# An antibody Fv against a bacterial MazF family transcriptional regulator

The surface covered by the binder on this MazF family transcriptional regulator comprised strands and loops bearing arginine and lysine, a short helix leading into a histidine-bearing loop, and a largely nonpolar strand. Every structure and binding outcome described here was computed by a predictive model, not measured.

Target sequence: MRRGEIYRTREAAPERGHKPGYYVVVSRDFIAAHDQIATVVCAPVYSEVLGIPTEIILEPAQGVHHRSAVRCDFLMLMFKSRLTSLVGALSSTKLRDLDLALRIALDLEVPR

Starting Fv: VH: QITLKESGPTLVKPTQTLTLTCTFSGFSLAKDFFTASWIRQPPGKALEWLASIHQNDKKYYNPSLKSRLTVTKDTSKNQVVLTMTNMDPVDTATYYCARQAGLSFAYWGQGTLVTVSS VL: DIQMTQSPSSLSTSVGDRVTITCRASQDIYDFLAWYQQKPGKAPKLLIYDADDLQSGVASRFSGSGSGTDFTFTISSLQPEDVATYFCQQDGSDYYTFGQGTKLEIK

Predicted starting complex, target first:
């Protein structure tokens, strides 16, 4: 498991209307790849695109079925055991977009 | 537009090794995420999954055929390659390559009919 | 191994009719089920993924439902261009199994 990978859950998620969700791993690789660490921070993927700066737009090239949005304002802690199916990953360009979106979402200093 | 195309021999003799190539267009195997798969269909019969390869080089094989199958990628040529050893007339089928979206085969090549006969 | 059983194996009905095809898994596959259409001499076309989600560019008369072991594919009003074979497919995490198919014809 690595930062920027997109996973699908098996189980329905109450916060997503009782449907399994797609999630992007946002934790650093030390946390995500460590076998003894049971949890990881994720950002959810939604079909609706709001067009705000804290979203990362996904296209089929990232492994999703259609244009979607990663919502960095809705970060969540997840058990790795819920992230059962690897379905995609962010490109290097989208990983840079993720970094910026996370800084904005958490009200951190944004580089020039 | 993501597209896939199978290439390779259409006629193979029993016991020979089949090598098929899937060429991708519209994205980069070197830079973009992918799961590529090989699926076959004997004439008038059900689809049968053969093998899959992830961008990170993790590979999965149909357990009943695992000893005969090898899947590899060549990111410099934007290609995925299937090798199947010890071909038999029962292996006559249309062979497809596919790319997943989510967990489903969203992108298919046109398929190539491979006939195994003496 | 997860076995997929489709019913019926063939179906003949009239334009405008509602068509229902079922798929049963030998064990719980959650919503990891897809439906494909295949016309003679063509590759399969993905219609429905994740049991009930419509693939982009697919007509709204197609739908899917179910979870766990029992799944249903529906065409709300059959059109002449819908003559094809329809397959279900599961992904139980580490291998893929297809149903045997349902051949759909028009009377």
């Amino acid at each position: 498991m690595r930062r920027g990978e997109i996973y699908r859950t098996r189980e329905a998620a109450p916060e997503r209307g009782h449907k399994p969700g797609y999630y992007v791993v946002v934790s650093r690789d030390f946390i995500a790849a460590h076998d003894q660490i049971a949890t990881v921070v994720c950002a959810p993927v939604y079909s609706e695109v709001l067009g705000i700066p804290t979203e990362i737009i996904l296209e089929p090239a990232q492994g999703v079925h259609h244009r979607s949005a990663v919502r960095c304002d809705f970060l969540m802690l997840m058990f790795k055991s819920r992230l059962t199916s690897l379905v995609g990953a962010l490109s290097s360009t989208k990983l840079r977009d993720l970094d910026l979106a996370l800084r904005i979402a958490l009200d951190l200093e944004v580089p020039r | 537009q993501i597209t896939l195309k199978e290439s390779g021999p259409t006629l193979v003799k029993p016991t020979q090794t089949l090598t098929l190539t899937c060429t991708f267009s519209g994205f980069s195997l070197a830079k973009d995420f992918f799961t590529a798969s090989w699926i076959r269909q004997p004439p008038g019969k059900a689809l049968e999954w053969l093998a899959s390869i992830h961008q990170n080089d993790k590979k999965y094989y149909n357990p009943s055929l695992k000893s005969r199958l090898t899947v590899t990628k060549d990111t410099s040529k934007n290609q995925v390659v299937l090798t199947m050893t010890n071909m038999d007339p029962v292996d006559t089928a249309t062979y497809y390559c596919a790319r997943q979206a989510g967990l489903s085969f969203a992108y298919w090549g046109q398929g190539t009919l491979v006939t195994v006969s003496s | 191994d997860i076995q997929m059983t489709q019913s019926p194996s063939s179906l003949s009905t009239s334009v405008g009719d509602r068509v229902t095809i079922t798929c049963r898994a030998s064990q719980d596959i959650y919503d990891f089920l897809a439906w494909y259409q295949q016309k003679p001499g063509k590759a399969p076309k993905l219609l429905i993924y994740d049991a009930d989600d419509l693939q982009s560019g697919v007509a709204s008369r197609f739908s899917g439902s179910g979870s766990g072991t029992d799944f249903t594919f529906t065409i709300s009003s059959l059109q002449p261009e819908d003559v094809a074979t329809y397959f279900c497919q599961q992904d139980g995490s580490d291998y893929y199994t297809f149903g045997q198919g349902t051949k759909l014809e028009i009377k």

Numbering is sequential along each chain. Binder residues are marked heavy or light, and unmarked residues belong to the target. Each step edited the incumbent, the best design so far.

## The basic patch and the nonpolar strand

Step 1 introduced light p.Asp50Ile, removing a CDR-L2 aspartate that formed a salt bridge with Arg8 and a hydrogen bond with Tyr22. The prediction placed it below the incumbent. Isoleucine lay against Pro20 and Tyr22, its backbone bonded to Lys19, and Arg8 exchanged light Asp31 for light Asp91. Nonpolar contact apparently could not replace the carboxylate.

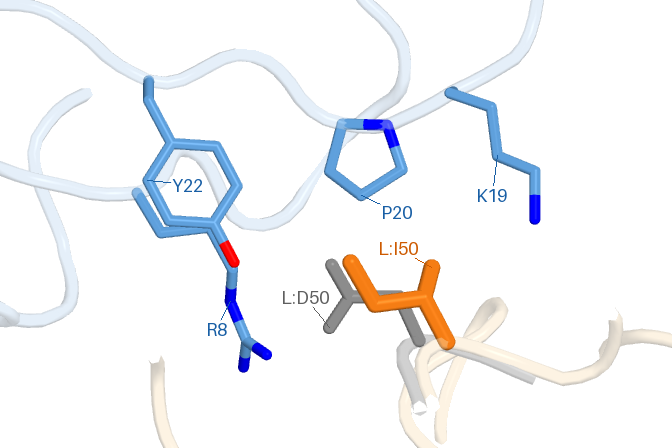
Light p.Asp50Ile near Arg8, Lys19, Pro20 and Tyr22, with the old side chain gray, the new orange and target residues blue. Throughout, dashed lines are the polar contacts of just the one model drawn; the text follows the consensus of the predictions, so the two can differ.

Step 2 combined heavy p.Ser104Leu with light p.Tyr30Arg, p.Phe32Thr and p.Tyr49Thr. The serine had grazed His65, while the aromatics had collectively contacted Arg8, Arg10, His65 and His66. With these edits, predicted engagement was impaired. The pose shifted, and although heavy Leu104 met His65 and light Arg30 bonded to the Arg10 backbone, light Thr49 scarcely reached the histidines. Lost aromatic surface may have contributed.

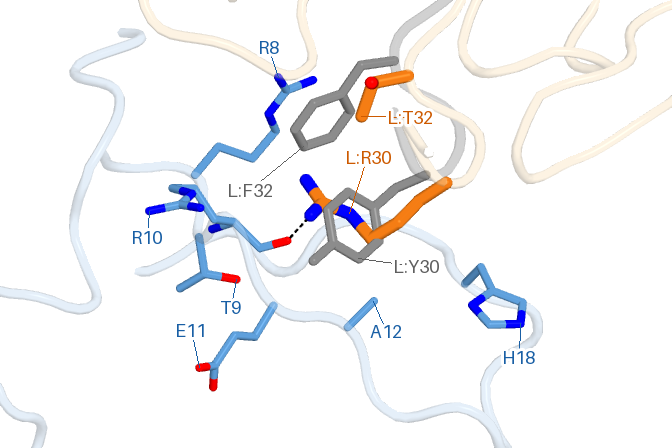
Light p.Tyr30Arg and p.Phe32Thr near Arg8, Arg10 and Ala12, with the old binder overlaid on the new pose.

Step 3 joined heavy p.Phe33Ile to light p.Tyr30Glu and p.Asp50Met. The phenylalanine had covered the strand from Leu86 to Ala89, the tyrosine had rested on Arg10, and the aspartate had held Arg8 and Tyr22. This sequence was predicted to bind far more loosely. No reliable pose emerged, so contacts could not explain the loss.

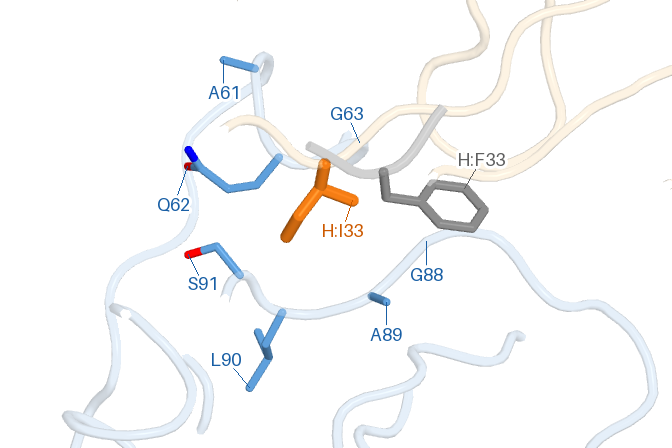
Heavy p.Phe33Ile near Gln62, Gly88 and Ala89.

Step 4 made heavy p.Phe33Leu and p.His54Val, at residues that had covered or brushed the nonpolar strand, and light p.Tyr30Ile and p.Phe32Gln, at rings adjoining Arg10. The edits rendered the modelled binder less sticky. Heavy Leu33 moved toward Ile6, Gln62 and Leu90, heavy Val54 covered Gly88 and Ala89, and light Gln32 left the arginines to bond with Ser85. The smaller replacements perhaps fitted less well, though no single edit could be blamed.

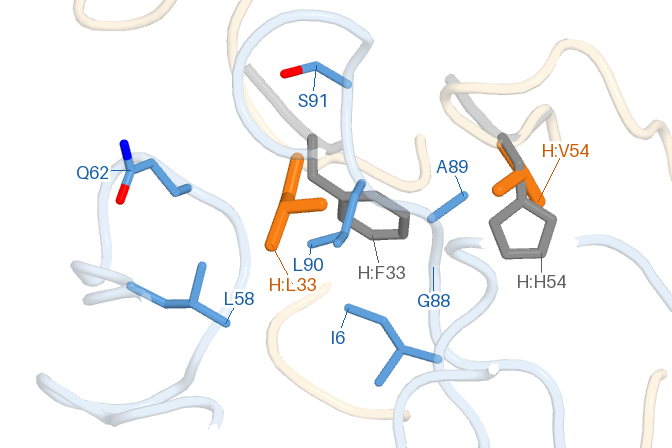
Heavy p.Phe33Leu and p.His54Val near Ile6, Gln62, Gly88 and Ala89, with the old binder overlaid on the new pose.

## The histidine loop

Step 5 tested heavy p.Ala101Ser in CDR-H3, where alanine touched His65 and bonded to it through the backbone. The expected result was essentially no change in binding, and the incumbent stayed. Serine kept both interactions, suggesting that its hydroxyl added little to a contact resting on the main chain.

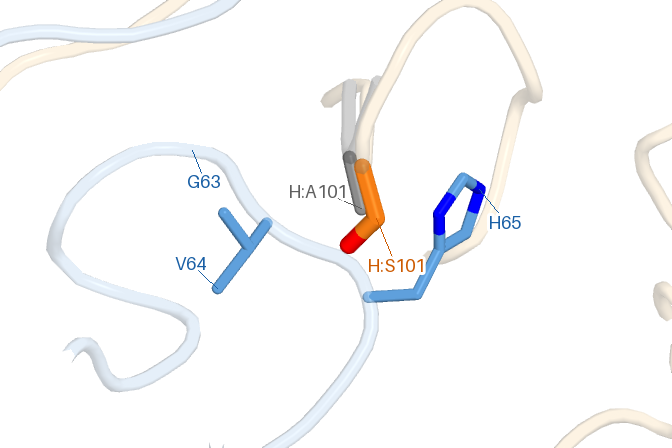
Heavy p.Ala101Ser beside Gly63, Val64 and His65.

Step 6, light p.Tyr49Asn, replaced a framework tyrosine that lay against His65 and hydrogen-bonded to His66. Once it was in the sequence, computed affinity was lower. Asparagine touched and bonded to His65 but lost His66, and Arg8 again traded light Asp31 for light Asp91. The shorter side chain probably could not span both histidines.

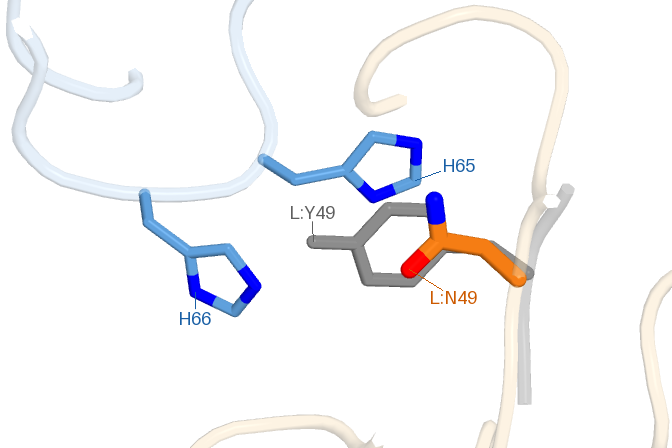
Light p.Tyr49Asn beside His65 and His66.

## Around Arg8 and Arg10

Step 7 introduced light p.Phe32Met in CDR-L1, where the ring had contacted both Arg8 and Arg10. The prediction placed it above the incumbent, which it replaced. Methionine retained only Arg10, while light Tyr30 gained contact with Glu11. A flexible chain may have fitted beside the arginines more easily than a rigid ring.

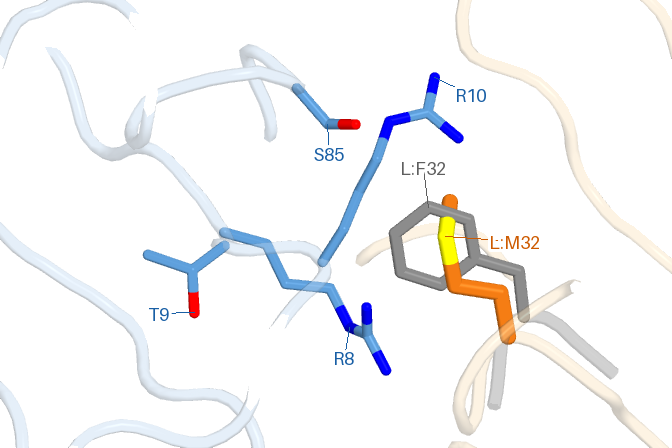
Light p.Phe32Met among Arg8, Arg10 and Ser85.

Step 8 made light p.Gly92Phe at a CDR-L3 position with no persistent target contact. With this edit, predicted engagement was about preserved, and the glycine was kept. The new ring settled against Arg10, but that contact alone seemed to bring little.

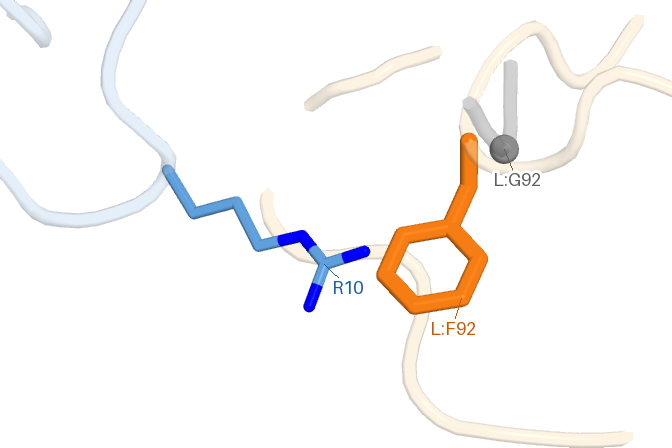
Light p.Gly92Phe beside Arg10.

Step 9 combined heavy p.Gln55Thr with light p.Met32Glu and p.Gln55Asp. The methionine had touched Arg10, light Gln55 had skimmed His65, and heavy Gln55 had lacked a stable partner. This sequence was predicted to bind more tightly and became the incumbent. Light Glu32 kept the contact with Arg10 and added a salt bridge, whereas the other replacements gained no contacts. Charge pairing was a plausible cause, although this step did not isolate it.

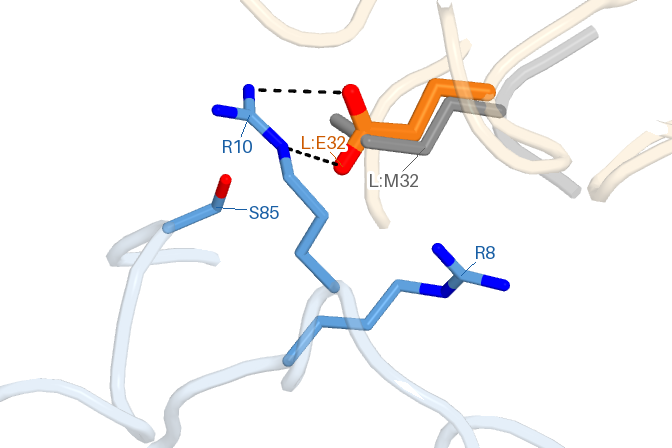
Light p.Met32Glu among Arg8, Arg10 and Ser85.

Step 10, light p.Glu32Phe, exchanged that salt-bridging glutamate for the original ring. The edit rendered the modelled binder far less sticky. Phenylalanine touched Arg8, Arg10 and Pro20, but the salt bridge vanished, as did a backbone hydrogen bond from light Gly92 to Arg10. This single edit isolated the glutamate and implied that complementary charge mattered more here than breadth of contact.

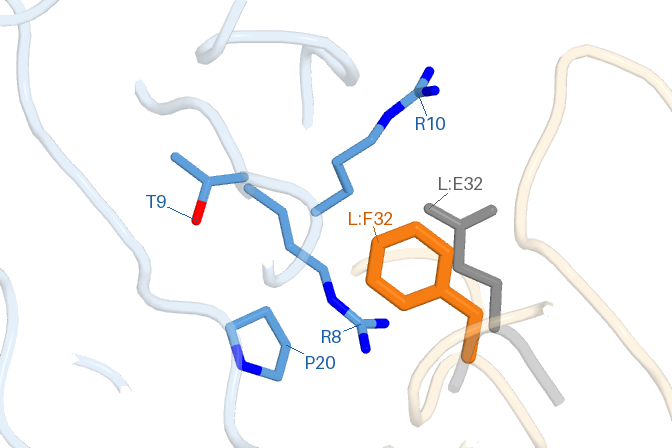
Light p.Glu32Phe among Arg8, Arg10 and Pro20.

## The heavy-chain footprint and the CDR-L3 rim

Step 11 brought together heavy p.Phe33Gly and p.Ala101Val with light p.Asp31Pro and p.Gly92Ile. The old residues had engaged, respectively, the nonpolar strand, His65, Arg8 with Pro20, and Arg10. The expected result was a large loss of binding. Heavy Gly33 offered only a backbone bond to Ala89, light Pro31 could not pair with Arg8, and light Asp50 lost Tyr22. These losses probably outweighed the new contacts of heavy Val101 with Val64 and light Ile92 with Arg10.

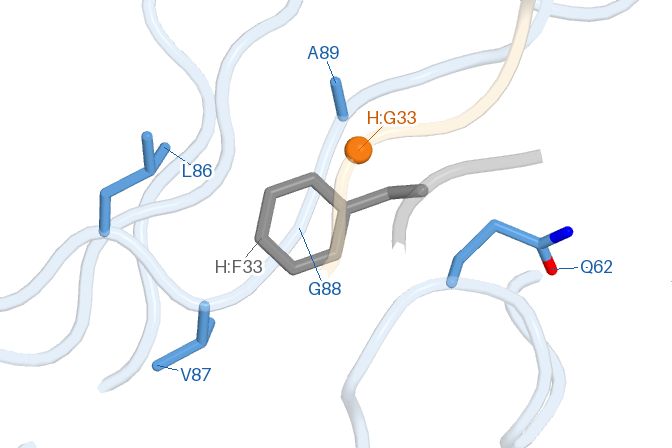
Heavy p.Phe33Gly beside the strand from Leu86 to Ala89.

Step 12 made heavy p.Asn56Asp with light p.Gly92Phe and p.Tyr95Thr. The asparagine had brushed Leu86, the glycine backbone had bonded to Arg10, and the tyrosine had made no lasting contact. With these in place, computed affinity was about unchanged, and none was carried forward. Light Phe92 kept the bond and leaned on Arg10, while light Glu32 lost its close packing there and gained a salt bridge to Arg8, possibly an even exchange.

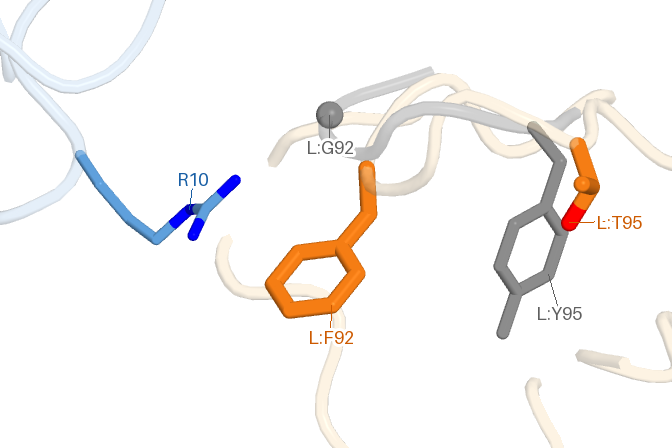
Light p.Gly92Phe and p.Tyr95Thr shown with Arg10.

Step 13 introduced heavy p.Asp32Met, p.Phe33Glu, p.Gly102Leu and p.Tyr107Leu. The aspartate and tyrosine had only grazed the helix, whereas the phenylalanine had covered the strand and the glycine had shared a backbone bond with Gly63. The prediction placed this variant far below the incumbent. In a shifted pose, heavy Glu33 moved toward Gln62, Ser91 and Lys94, and heavy Leu102 pressed against Tyr22, Val64, His65 and Val87. Charge at a nonpolar site and bulk in place of glycine could each have displaced the binder.

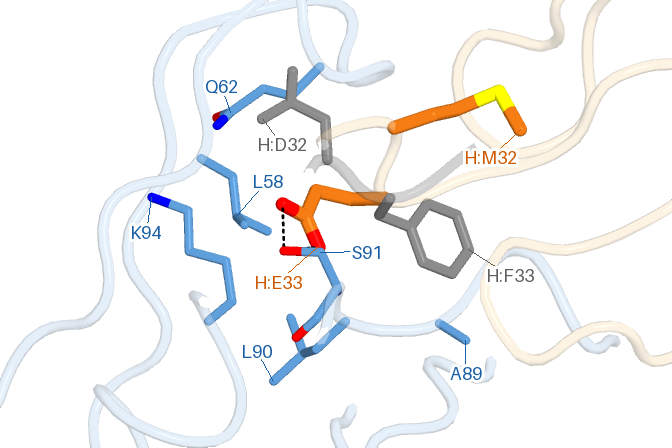
Heavy p.Phe33Glu and p.Asp32Met near Gln62, Ala89, Ser91 and Lys94, with the old binder overlaid on the new pose.

Step 14 joined heavy p.Thr35Ile to light p.Glu32Phe and p.Asp55Gln. The threonine had no regular partner, the glutamate paired with Arg10, and the aspartate skimmed His65. With these edits, predicted engagement was impaired. Light Phe32 lay against both arginines, light Gly92 again lost its bond to Arg10, and the other replacements made only glancing contact. As in step 10, removal of the carboxylate was the likely cause.

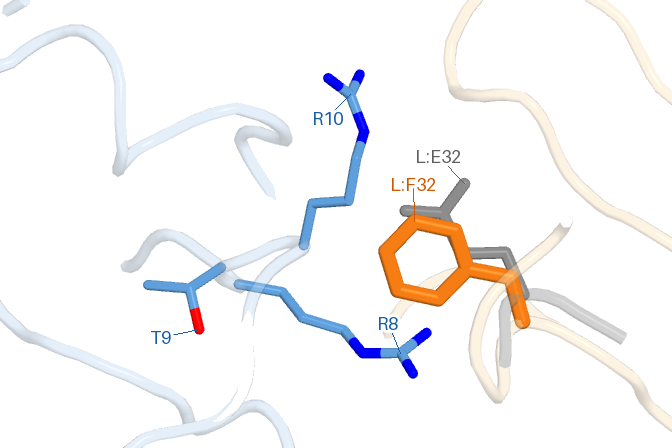
Light p.Glu32Phe beside Arg8, Thr9 and Arg10.

Step 15 combined heavy p.His54Arg and p.Tyr60Trp with light p.Gly92Phe and p.Tyr96Arg. Of the old residues, only the glycine had a persistent contact, its backbone bond to Arg10. This sequence was predicted to bind more tightly and became the incumbent. Light Phe92 rested on Arg10, heavy Arg54 brushed Leu86, and light Glu32 added a salt bridge to Arg8; heavy Trp60 and light Arg96 found no stable target partner. The contacts did not fully explain the gain, since both the ring and the extra bridge had appeared without net benefit in step 12.

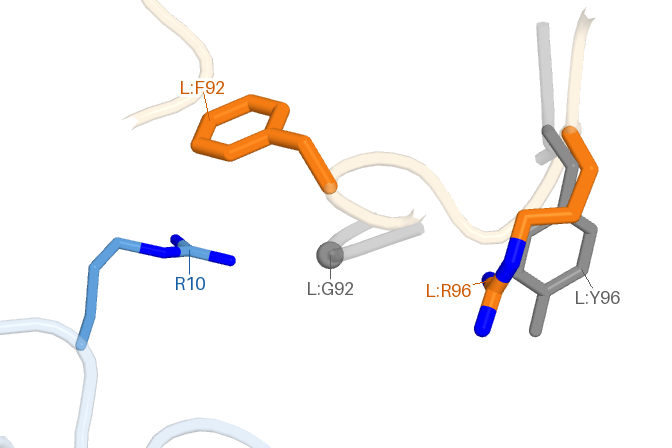
Light p.Gly92Phe and p.Tyr96Arg shown with Arg10.

## Around Lys19 and Tyr22

Step 16 made heavy p.Ala101Asn and p.Gly102Gln, at residues whose backbones bonded to His65 and Gly63, and light p.Asp52Gln, at a salt-bridge partner of Lys19. The edits rendered the modelled binder far less sticky. Both backbone bonds survived, and the larger heavy-chain residues added hydrogen bonds to Tyr22 and the histidine loop, but light Gln52 hardly reached Lys19. The lost charge pair, crowding under CDR-H3, or both may have outweighed the additions.

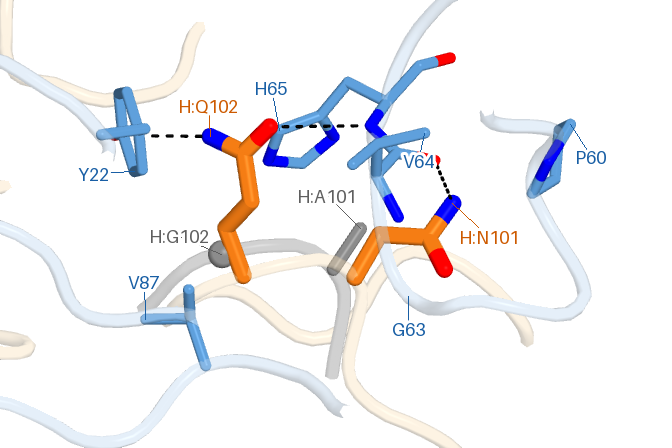
Heavy p.Gly102Gln and p.Ala101Asn among Tyr22, Gly63, Val64, His65 and Val87.

Step 17 combined heavy p.Tyr107Ile with light p.Asp31Met, p.Asp50Glu and p.Phe92Asp. The tyrosine had grazed Pro60, both aspartates had paired with Arg8, and the phenylalanine had rested on Arg10. Once these were in the sequence, computed affinity was lower. Light Glu50 preserved the bonds to Arg8 and Tyr22, but light Met31 kept only Pro20. Light Asp92 gained a salt bridge to Arg10 as light Glu32 lost its own, so the new acid seemingly relocated a pairing while Arg8 lost a partner.

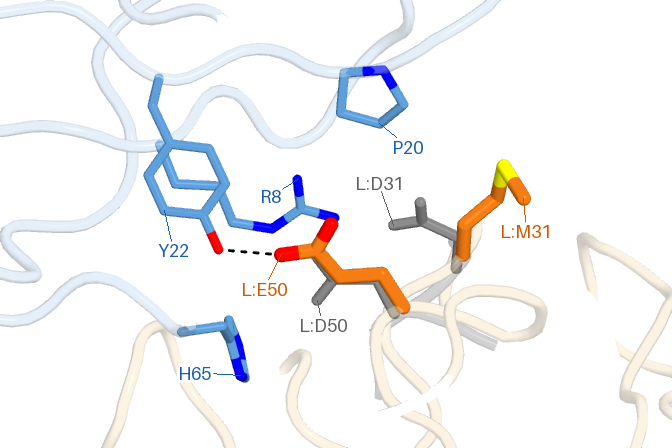
Light p.Asp50Glu and p.Asp31Met near Arg8, Pro20 and Tyr22.

## The whole interface

The best design came from step 15 and was predicted to bind far better than the starting Fv. It carried heavy p.His54Arg, p.Gln55Thr and p.Tyr60Trp, together with light p.Phe32Glu, p.Gln55Asp, p.Gly92Phe and p.Tyr96Arg.

Final Fv: VH: QITLKESGPTLVKPTQTLTLTCTFSGFSLAKDFFTASWIRQPPGKALEWLASIRTNDKKWYNPSLKSRLTVTKDTSKNQVVLTMTNMDPVDTATYYCARQAGLSFAYWGQGTLVTVSS VL: DIQMTQSPSSLSTSVGDRVTITCRASQDIYDELAWYQQKPGKAPKLLIYDADDLDSGVASRFSGSGSGTDFTFTISSLQPEDVATYFCQQDFSDYRTFGQGTKLEIK

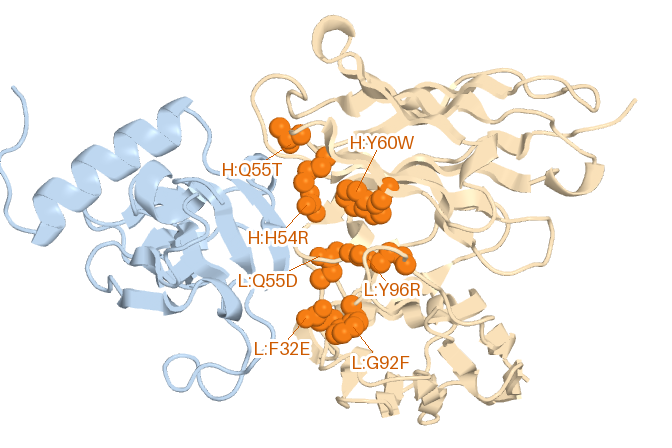
The final complex, with the target pale blue, the binder pale orange and side chains that differ from the start as orange spheres.

The predictions favored an acidic light-chain surface over the target's basic patch. The clearest case was light position 32, where glutamate paired with Arg8 and Arg10 in the final model and far outperformed phenylalanine. Light Asp50, also supported by a single edit, held Arg8 and Tyr22. Light Asp31 gave Arg8 another partner, and light Asp52 and light Asp53 paired with Lys19.

Around these charges, the predictions favored aromatic residues: light Tyr49 on the histidine loop and, on the evidence of combined edits only, heavy Phe33 on the nonpolar strand and light Tyr30 on Arg10. Light Phe92 was accommodated but gave no benefit alone. CDR-H3 gripped largely through main-chain atoms, with heavy Arg99 bonding to the Pro60 backbone, alanine or serine serving at heavy position 101, and glycine at heavy position 102.

The edits to avoid, by these predictions, were those that removed acids from the basic patch, shortened light Tyr49 or, less certainly, replaced heavy Phe33 or added bulk at heavy positions 101 and 102. Additional contacts did not rescue the variants that made such changes.